Nanobody design against Bacillus cereus Protein SprT-like

The surface this nanobody covers on Protein SprT-like, from Bacillus cereus, is built from helices and adjoining loops. It offers hydrophobic side chains alongside a mixture of acidic and basic ones.

Target sequence: MDEQEIQRLVEEVSLQYFEMPFLHKAVFNNRLRTTGGRYLLKSHNIELNYRYYEVYGEEELVGIIKHELCHYHLHIAGRGYKHRDRDFRELLKKVDAPRFCKRMINEEKEKKIYKYECMECSLQYVRRRQINTKRYVCGKCKGKLKPISKTS

Starting nanobody: QVQLVESGGALVQPGGSLRLSCAASGFTLKYSVDRWYRQAPGKEREWVAGIIGKMEFPSYEDSVKGRFTISRDDARNTVYLQMNSLKPEDTAVYYCAKLVLRKGSGPYDYWGQGTQVTVSS

Structure prediction before any mutation:
Amino acid sequence: MDEQEIQRLVEEVSLQYFEMPFLHKAVFNNRLRTTGGRYLLKSHNIELNYRYYEVYGEEELVGIIKHELCHYHLHIAGRGYKHRDRDFRELLKKVDAPRFCKRMINEEKEKKIYKYECMECSLQYVRRRQINTKRYVCGKCKGKLKPISKTS
Amino acid sequence: QVQLVESGGALVQPGGSLRLSCAASGFTLKYSVDRWYRQAPGKEREWVAGIIGKMEFPSYEDSVKGRFTISRDDARNTVYLQMNSLKPEDTAVYYCAKLVLRKGSGPYDYWGQGTQVTVSS
């Protein structure tokens, strides 16, 4: 999904569920780590986290878009647009938008173990980060290292 | 240019009803945010009710909820405020406002001149 496709999707969701046009910019922001998106008060732009689309698919992305459009339409209208405001909570319910996005699962980071084996002496190395086997060698015998497990 | 003209303001007894109209002239504005404000003598202008375009999502200030109803008639390019069970504290000049969305830019706000509502004791 590219930038033109996300712009069209946000515009389509706005017309379909809010019966109001989205007239600003929707973009992906790769700096978003644990949030699905955000609404920018000054520009009226919406930023979305591409990983939520990659991991959970279009249905989750549409839910996040609906959530951000609640901020957008209410803020422009001069009404309560913050999460605890009555108007925001009521509009979320009306459009069937989630209050919270799905948690970005980080289990692979907590369980990410990279195993390497020396090709010469069979000594195993366990690391929490990938190593560059082109630059690094076995500390015991200087033999080449090979990976023996993969990240998930 | 859009011009807004309020009408329907009158003197009414407590418990009475009034229907305010806000007629827009000029180009028809399909997607606008329509609002009613009021200003009592010596007080700040306050928001009363609003409706967002074609979205069936009206909202009201707490003191008028259940008594006032905002609606739109797109064919007549008119916004209404039905005011029931009027109280002396509803006495104010009532203004309609229409926020017009523009592509890629900030919205533009149009205001009427106001219509006087007086609820006599």

At the start, the binder's CDR1 loop rests on target Met20, Pro21 and Ala77. CDR2 reaches from target Phe18 to the helix bearing Asp87 and Lys94, while CDR3 meets target Leu23, His24 and Ile76. All structures and outcomes here are computational predictions, and none has been measured.

Numbering is sequential along each chain and follows no antibody scheme. Residues belong to the binder unless marked as the target's. Each trial mutates the incumbent, the best design so far.

1. How do p.Phe57Arg and p.Ser59Lys in CDR2 compare with the start? Result: The pair ranks lower and is dropped. Phe57 lies against target Asp87, Glu90, Leu91 and Lys94, whereas Arg57 finds no lasting partner. Lys59 replaces serine's hydrogen bonds to target Arg79 and Asp87 with packing on Arg79 and salt bridges to target Asp87 and Glu90. The new charge pairs may not repay the lost aromatic packing.

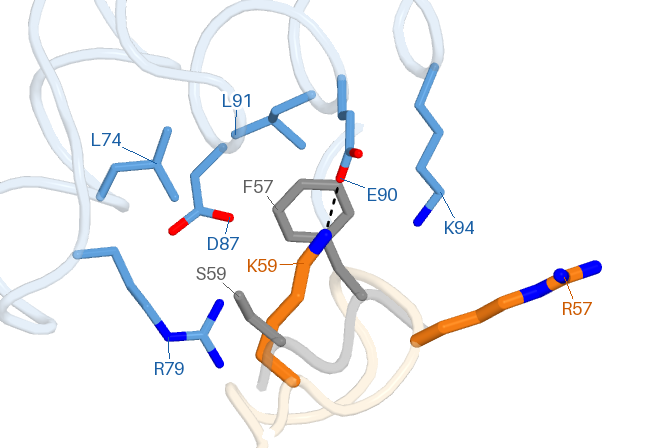
Mutations p.Phe57Arg and p.Ser59Lys near target Arg79, Asp87, Glu90 and Leu91, with old side chains gray, new ones orange and target residues blue. The close-ups each come from a single predicted structure, whose polar contacts are dashed; the discussion ignores those that don't recur across predictions.

2. What follows from p.Ile52Leu and p.Lys54Arg in CDR2? Result: The variant scores slightly below the incumbent, which stays. Ile52 nestles against target Met20 and Ala77, but leucine only grazes them, perhaps because its branching fits less well. Position 54 remains at the fringe of target Glu19 and Met20.

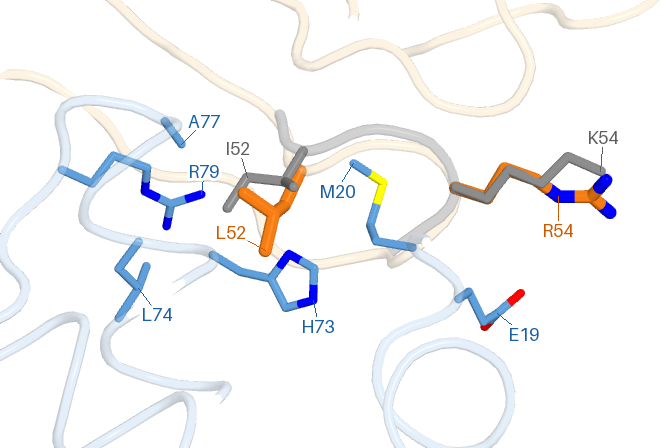
Mutations p.Ile52Leu and p.Lys54Arg with target Glu19, Met20, His73 and Ala77.

3. How does p.Lys54Arg fare with p.Leu101Phe in CDR3? Result: It ranks slightly higher, and both mutations are carried forward. Arg54 now forms a salt bridge with target Glu19, and position 101 shifts from target Leu23 to Ile76, a suitable partner for a nonpolar ring. Lys103 also pairs with target Glu11. Neither mutation can be credited alone.

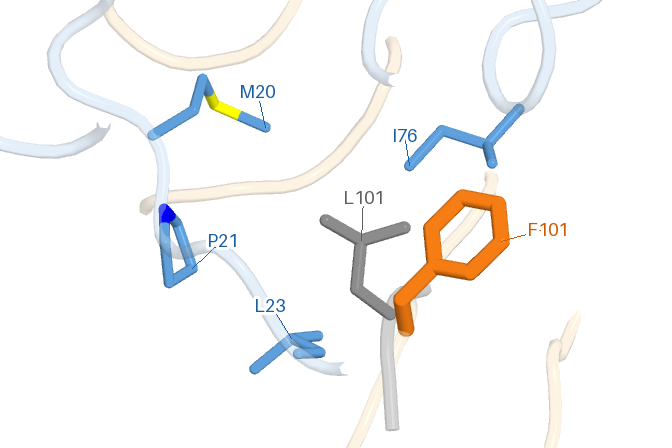
Mutation p.Leu101Phe with target Met20, Pro21, Leu23 and Ile76.

4. What is the effect of p.Met55Ile in CDR2 with p.Val100Ile and p.Pro107Ile in CDR3? Result: The set is predicted to be beneficial and gives the new incumbent. Ile55 keeps target Phe18, trades target His73 and Leu91 for Glu19, and makes a backbone hydrogen bond to target Lys94. Ile107 reaches target Leu23 and Ile76, where proline has no stable contact, while position 100 stays unengaged. Broader hydrophobic coverage plausibly contributes.

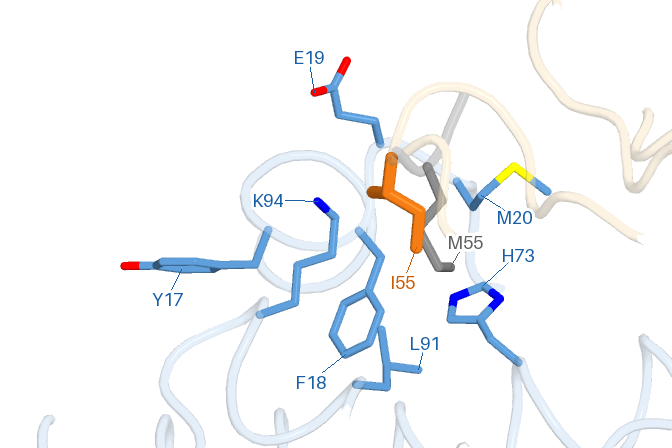
Mutation p.Met55Ile with target Phe18, Glu19, His73, Leu91 and Lys94.

5. Where do p.Ser32Ile in CDR1 and p.Gly106Val in CDR3 place the design? Result: It scores far below the incumbent and is discarded. Ser32 and Gly106 only skim target Met20 and Leu23, respectively, and the variant cannot be placed reliably on the target. Branched side chains might distort the loops, but there are no dependable contacts to check.

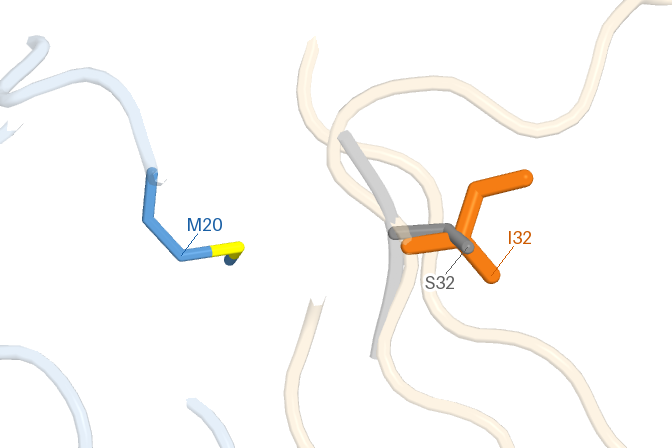
Mutation p.Ser32Ile with target Met20.

6. What happens with p.Arg54Gly, p.Arg102Ser and p.Lys103Arg? Result: The combination is predicted to be neutral and is not kept. Gly54 gives up the salt bridge to target Glu19, while Arg103 gains one to target Glu11 and framework Asp62 another to target Arg86. These changes may offset each other. Position 102 hardly meets target Leu23 either way.

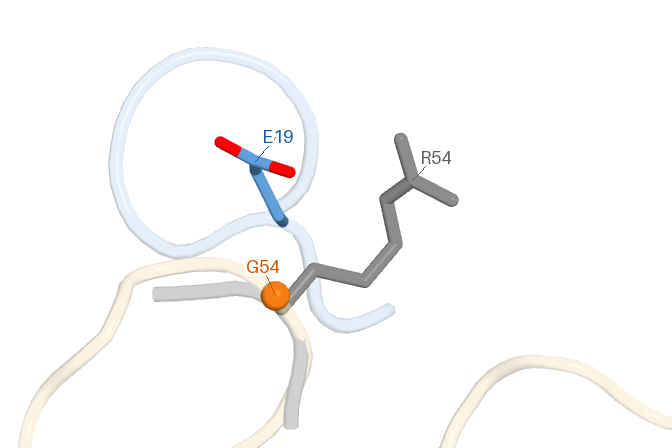
Mutation p.Arg54Gly with target Glu19.

7. How do p.Arg54Pro, p.Glu56Arg and p.Phe101Tyr rank together? Result: They come out about level, so the incumbent remains. Pro54 touches target Glu19 without the salt bridge, and position 56 has no persistent contact before or after. Tyr101 covers target Met20, Pro21, Leu23 and Ile76 as phenylalanine does, suggesting that either ring suits this patch.

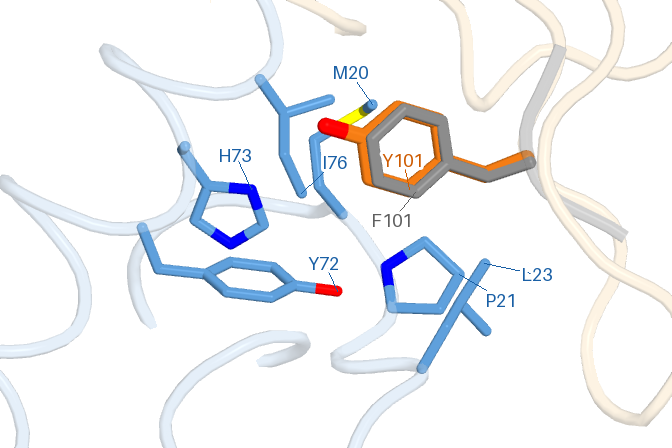
Mutation p.Phe101Tyr with target Met20, Pro21, Leu23 and Ile76.

8. What do p.Ser32Thr and p.Arg102Ser do? Result: The ranking is essentially unchanged, and neither is adopted. Positions 32 and 102 stay in marginal contact with target Met20 and Leu23, respectively. A few interactions lapse elsewhere, including Arg54's salt bridge to target Glu19, with no evident net cost.

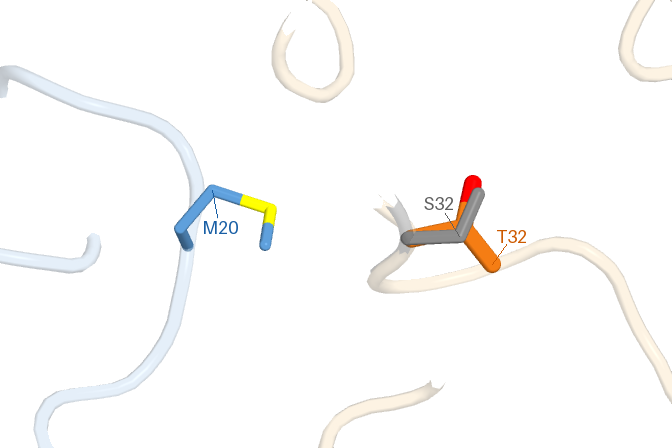
Mutation p.Ser32Thr with target Met20.

9. How does p.Arg102Ser fare with p.Lys103Ile? Result: By the model, this design is more likely to bind, and it becomes the incumbent. Lys103 only brushes target Leu23, whereas Ile103 settles against the nonpolar ring of target Pro21. Ser102 remains peripheral and also appears in two neutral trials, so the isoleucine is the likelier cause, though it is not tested alone.

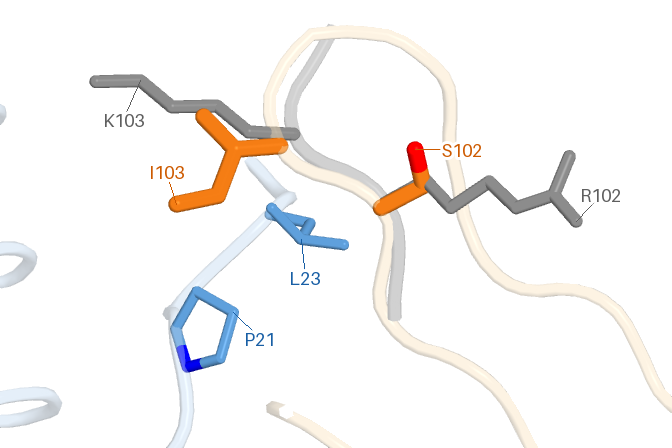
Mutations p.Lys103Ile and p.Arg102Ser with target Pro21 and Leu23.

10. What follows from p.Val33Phe in CDR1 with p.Phe101Tyr? Result: The variant ranks far lower and is dropped. Phe33 extends valine's contact with target Ala77 to Met20 and His73, and Tyr101 adds a hydrogen bond to that histidine. However, Ile52 leaves target Ala77 and Arg79, and Phe57 loses its backbone hydrogen bond to that arginine. Since Tyr101 is tolerated in trial 7, bulk at position 33 probably displaces CDR2.

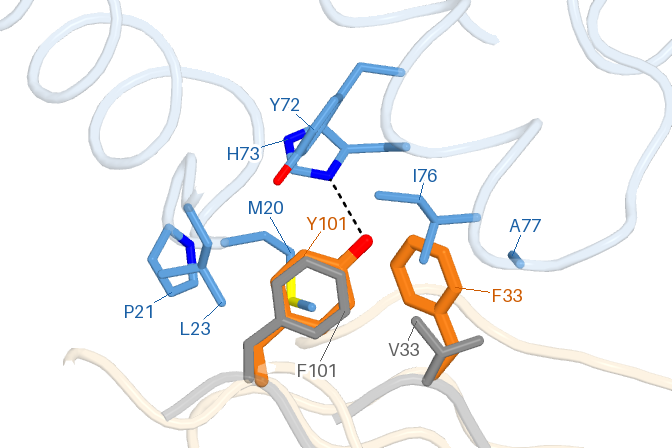
Mutations p.Phe101Tyr and p.Val33Phe with target Met20, His73, Ile76 and Ala77.

11. What is the effect of p.Ser59Glu and p.Ser102Ile? Result: They are predicted to be deleterious, and the incumbent stands. Ser59 hydrogen-bonds to target Asp87. Glu59 leans on target Arg79 but brings a negative charge near that aspartate, which probably repels it. Ile102 scarcely reaches target Leu23, and Ile107 loses its packing there.

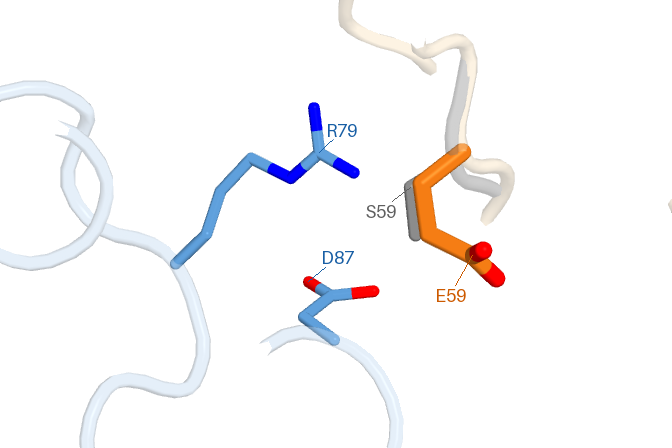
Mutation p.Ser59Glu with target Arg79 and Asp87.

12. Where do p.Ile51Glu in CDR2 and p.Phe101Val place the design? Result: It scores below the incumbent and is set aside. The smaller Val101 retains target Met20, Pro21 and Leu23 but loses Ile76, and Arg54 disengages from target Glu19. Position 51 only grazes target Arg79 in either form, although a charge there might unsettle the nanobody itself. Either mutation could be responsible.

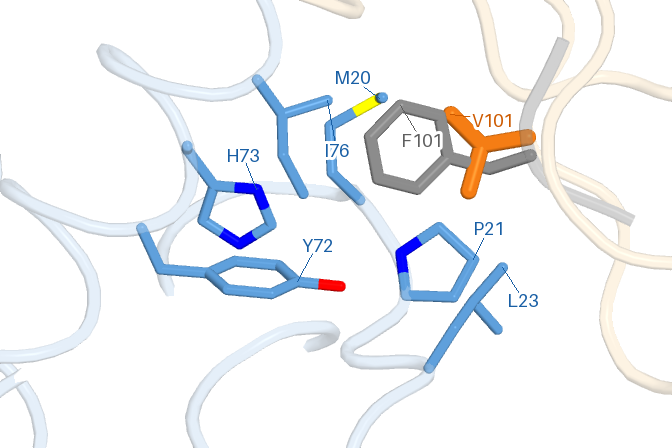
Mutation p.Phe101Val with target Met20, Pro21, Leu23 and Ile76.

13. What happens with p.Phe57Asn and p.Ile107Trp? Result: The model rates this design far less likely to bind, so it is discarded. In the incumbent, Phe57 spans target Arg79, Asp87, Glu90, Leu91 and Lys94, and Ile107 sits against target Leu23 and Ile76. No trustworthy arrangement emerges for the variant. Losing the ring at 57, crowding at 107, or both could explain this.

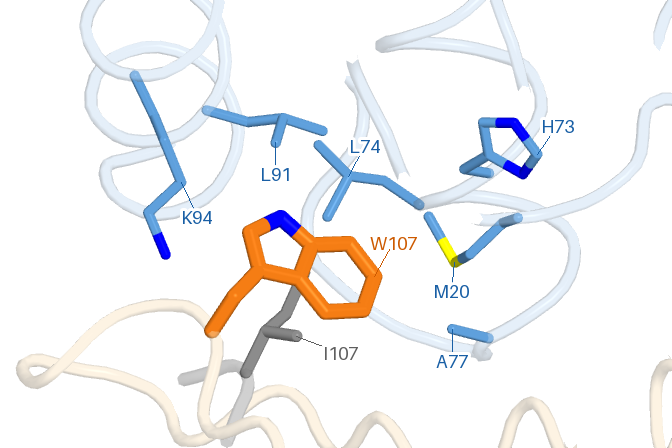
Mutation p.Ile107Trp, with the old binder laid onto the new pose and target Met20, His73, Ala77 and Leu91 drawn.

14. How do p.Val33Trp and p.Arg54Ile rank together? Result: They rank far lower, and neither is kept. Trp33 contacts target Leu74 and Arg79 as well as Ala77, and hydrogen-bonds to the backbone of target His73. Ile54 touches target Glu19 without a salt bridge, a loss tolerated in earlier trials. Ile52 and Phe57 lose the same contacts as in trial 10, strengthening the inference that a large ring at 33 crowds CDR2.

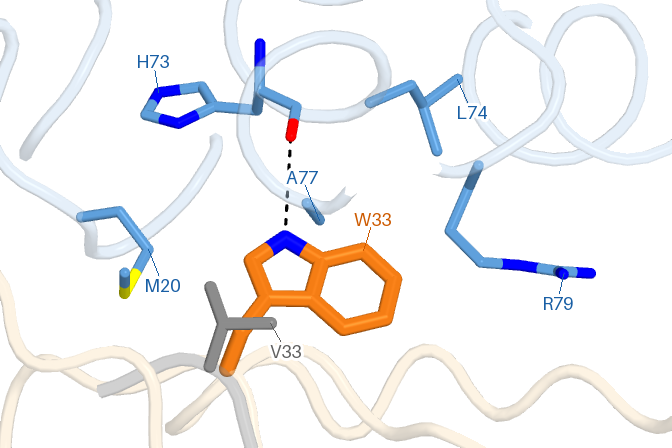
Mutation p.Val33Trp with target His73, Leu74, Ala77 and Arg79.

15. What do p.Gly50Asp in CDR2 and p.Ile103Leu do? Result: The pair scores below the incumbent, which stays. Asp50 forms a salt bridge with target Arg79, which glycine hardly reaches, and Leu103 keeps isoleucine's contact with target Pro21. The contacts do not explain the decline.

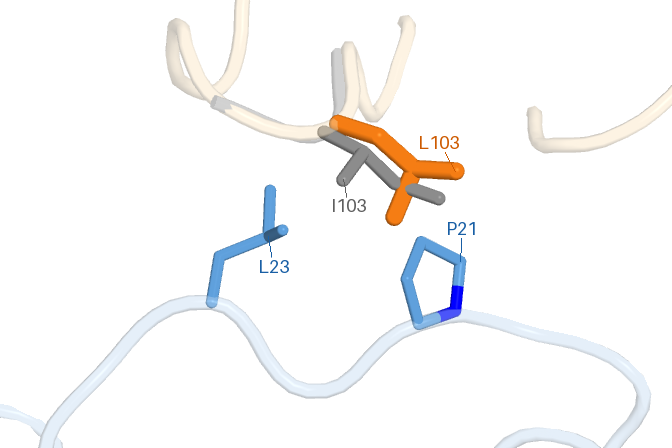
Mutation p.Ile103Leu with target Pro21 and Leu23.

The best design overall comes from trial 9. It ranks far higher than the start, has a confidently predicted interface, and carries p.Lys54Arg, p.Met55Ile, p.Val100Ile, p.Leu101Phe, p.Arg102Ser, p.Lys103Ile and p.Pro107Ile.

Final nanobody: QVQLVESGGALVQPGGSLRLSCAASGFTLKYSVDRWYRQAPGKEREWVAGIIGRIEFPSYEDSVKGRFTISRDDARNTVYLQMNSLKPEDTAVYYCAKLIFSIGSGIYDYWGQGTQVTVSS

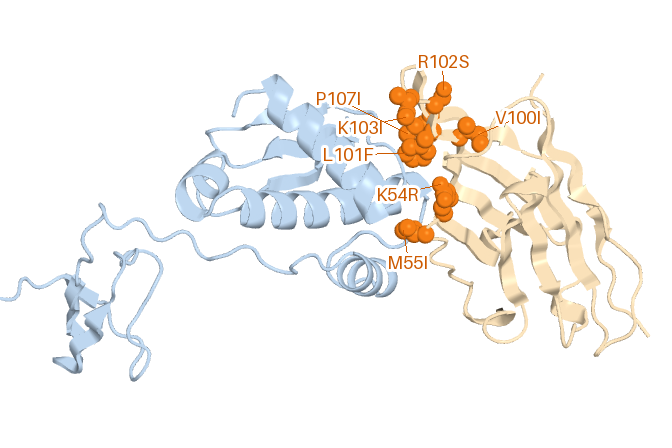
The whole final complex, with the target pale blue, the binder pale orange and side chains that differ from the start as orange spheres.

Against this target, the predictions favor a hydrophobic CDR3 face over target Met20, Pro21, Leu23 and Ile76. Leu99, an aromatic ring at 101, and isoleucines at 103 and 107 supply it, while Tyr31 extends the coverage to target Leu15. In CDR2, they favor Ile52 against target Ala77 and Arg79, Ile55 against target Phe18, Phe57 along the helix around target Leu91, and a small, neutral hydrogen-bonding residue at 59 facing target Asp87. Arg54 pairs with target Glu19 but appears replaceable, and position 33 seems best kept as small as valine.

The predictions disfavor designs with large rings at 33, charges at 59, polar replacements for Phe57, or added bulk at 32 and 106 together, although each lesson rests on combined mutations. They give little reason to chase extra salt bridges or hydrogen bonds at the expense of existing packing.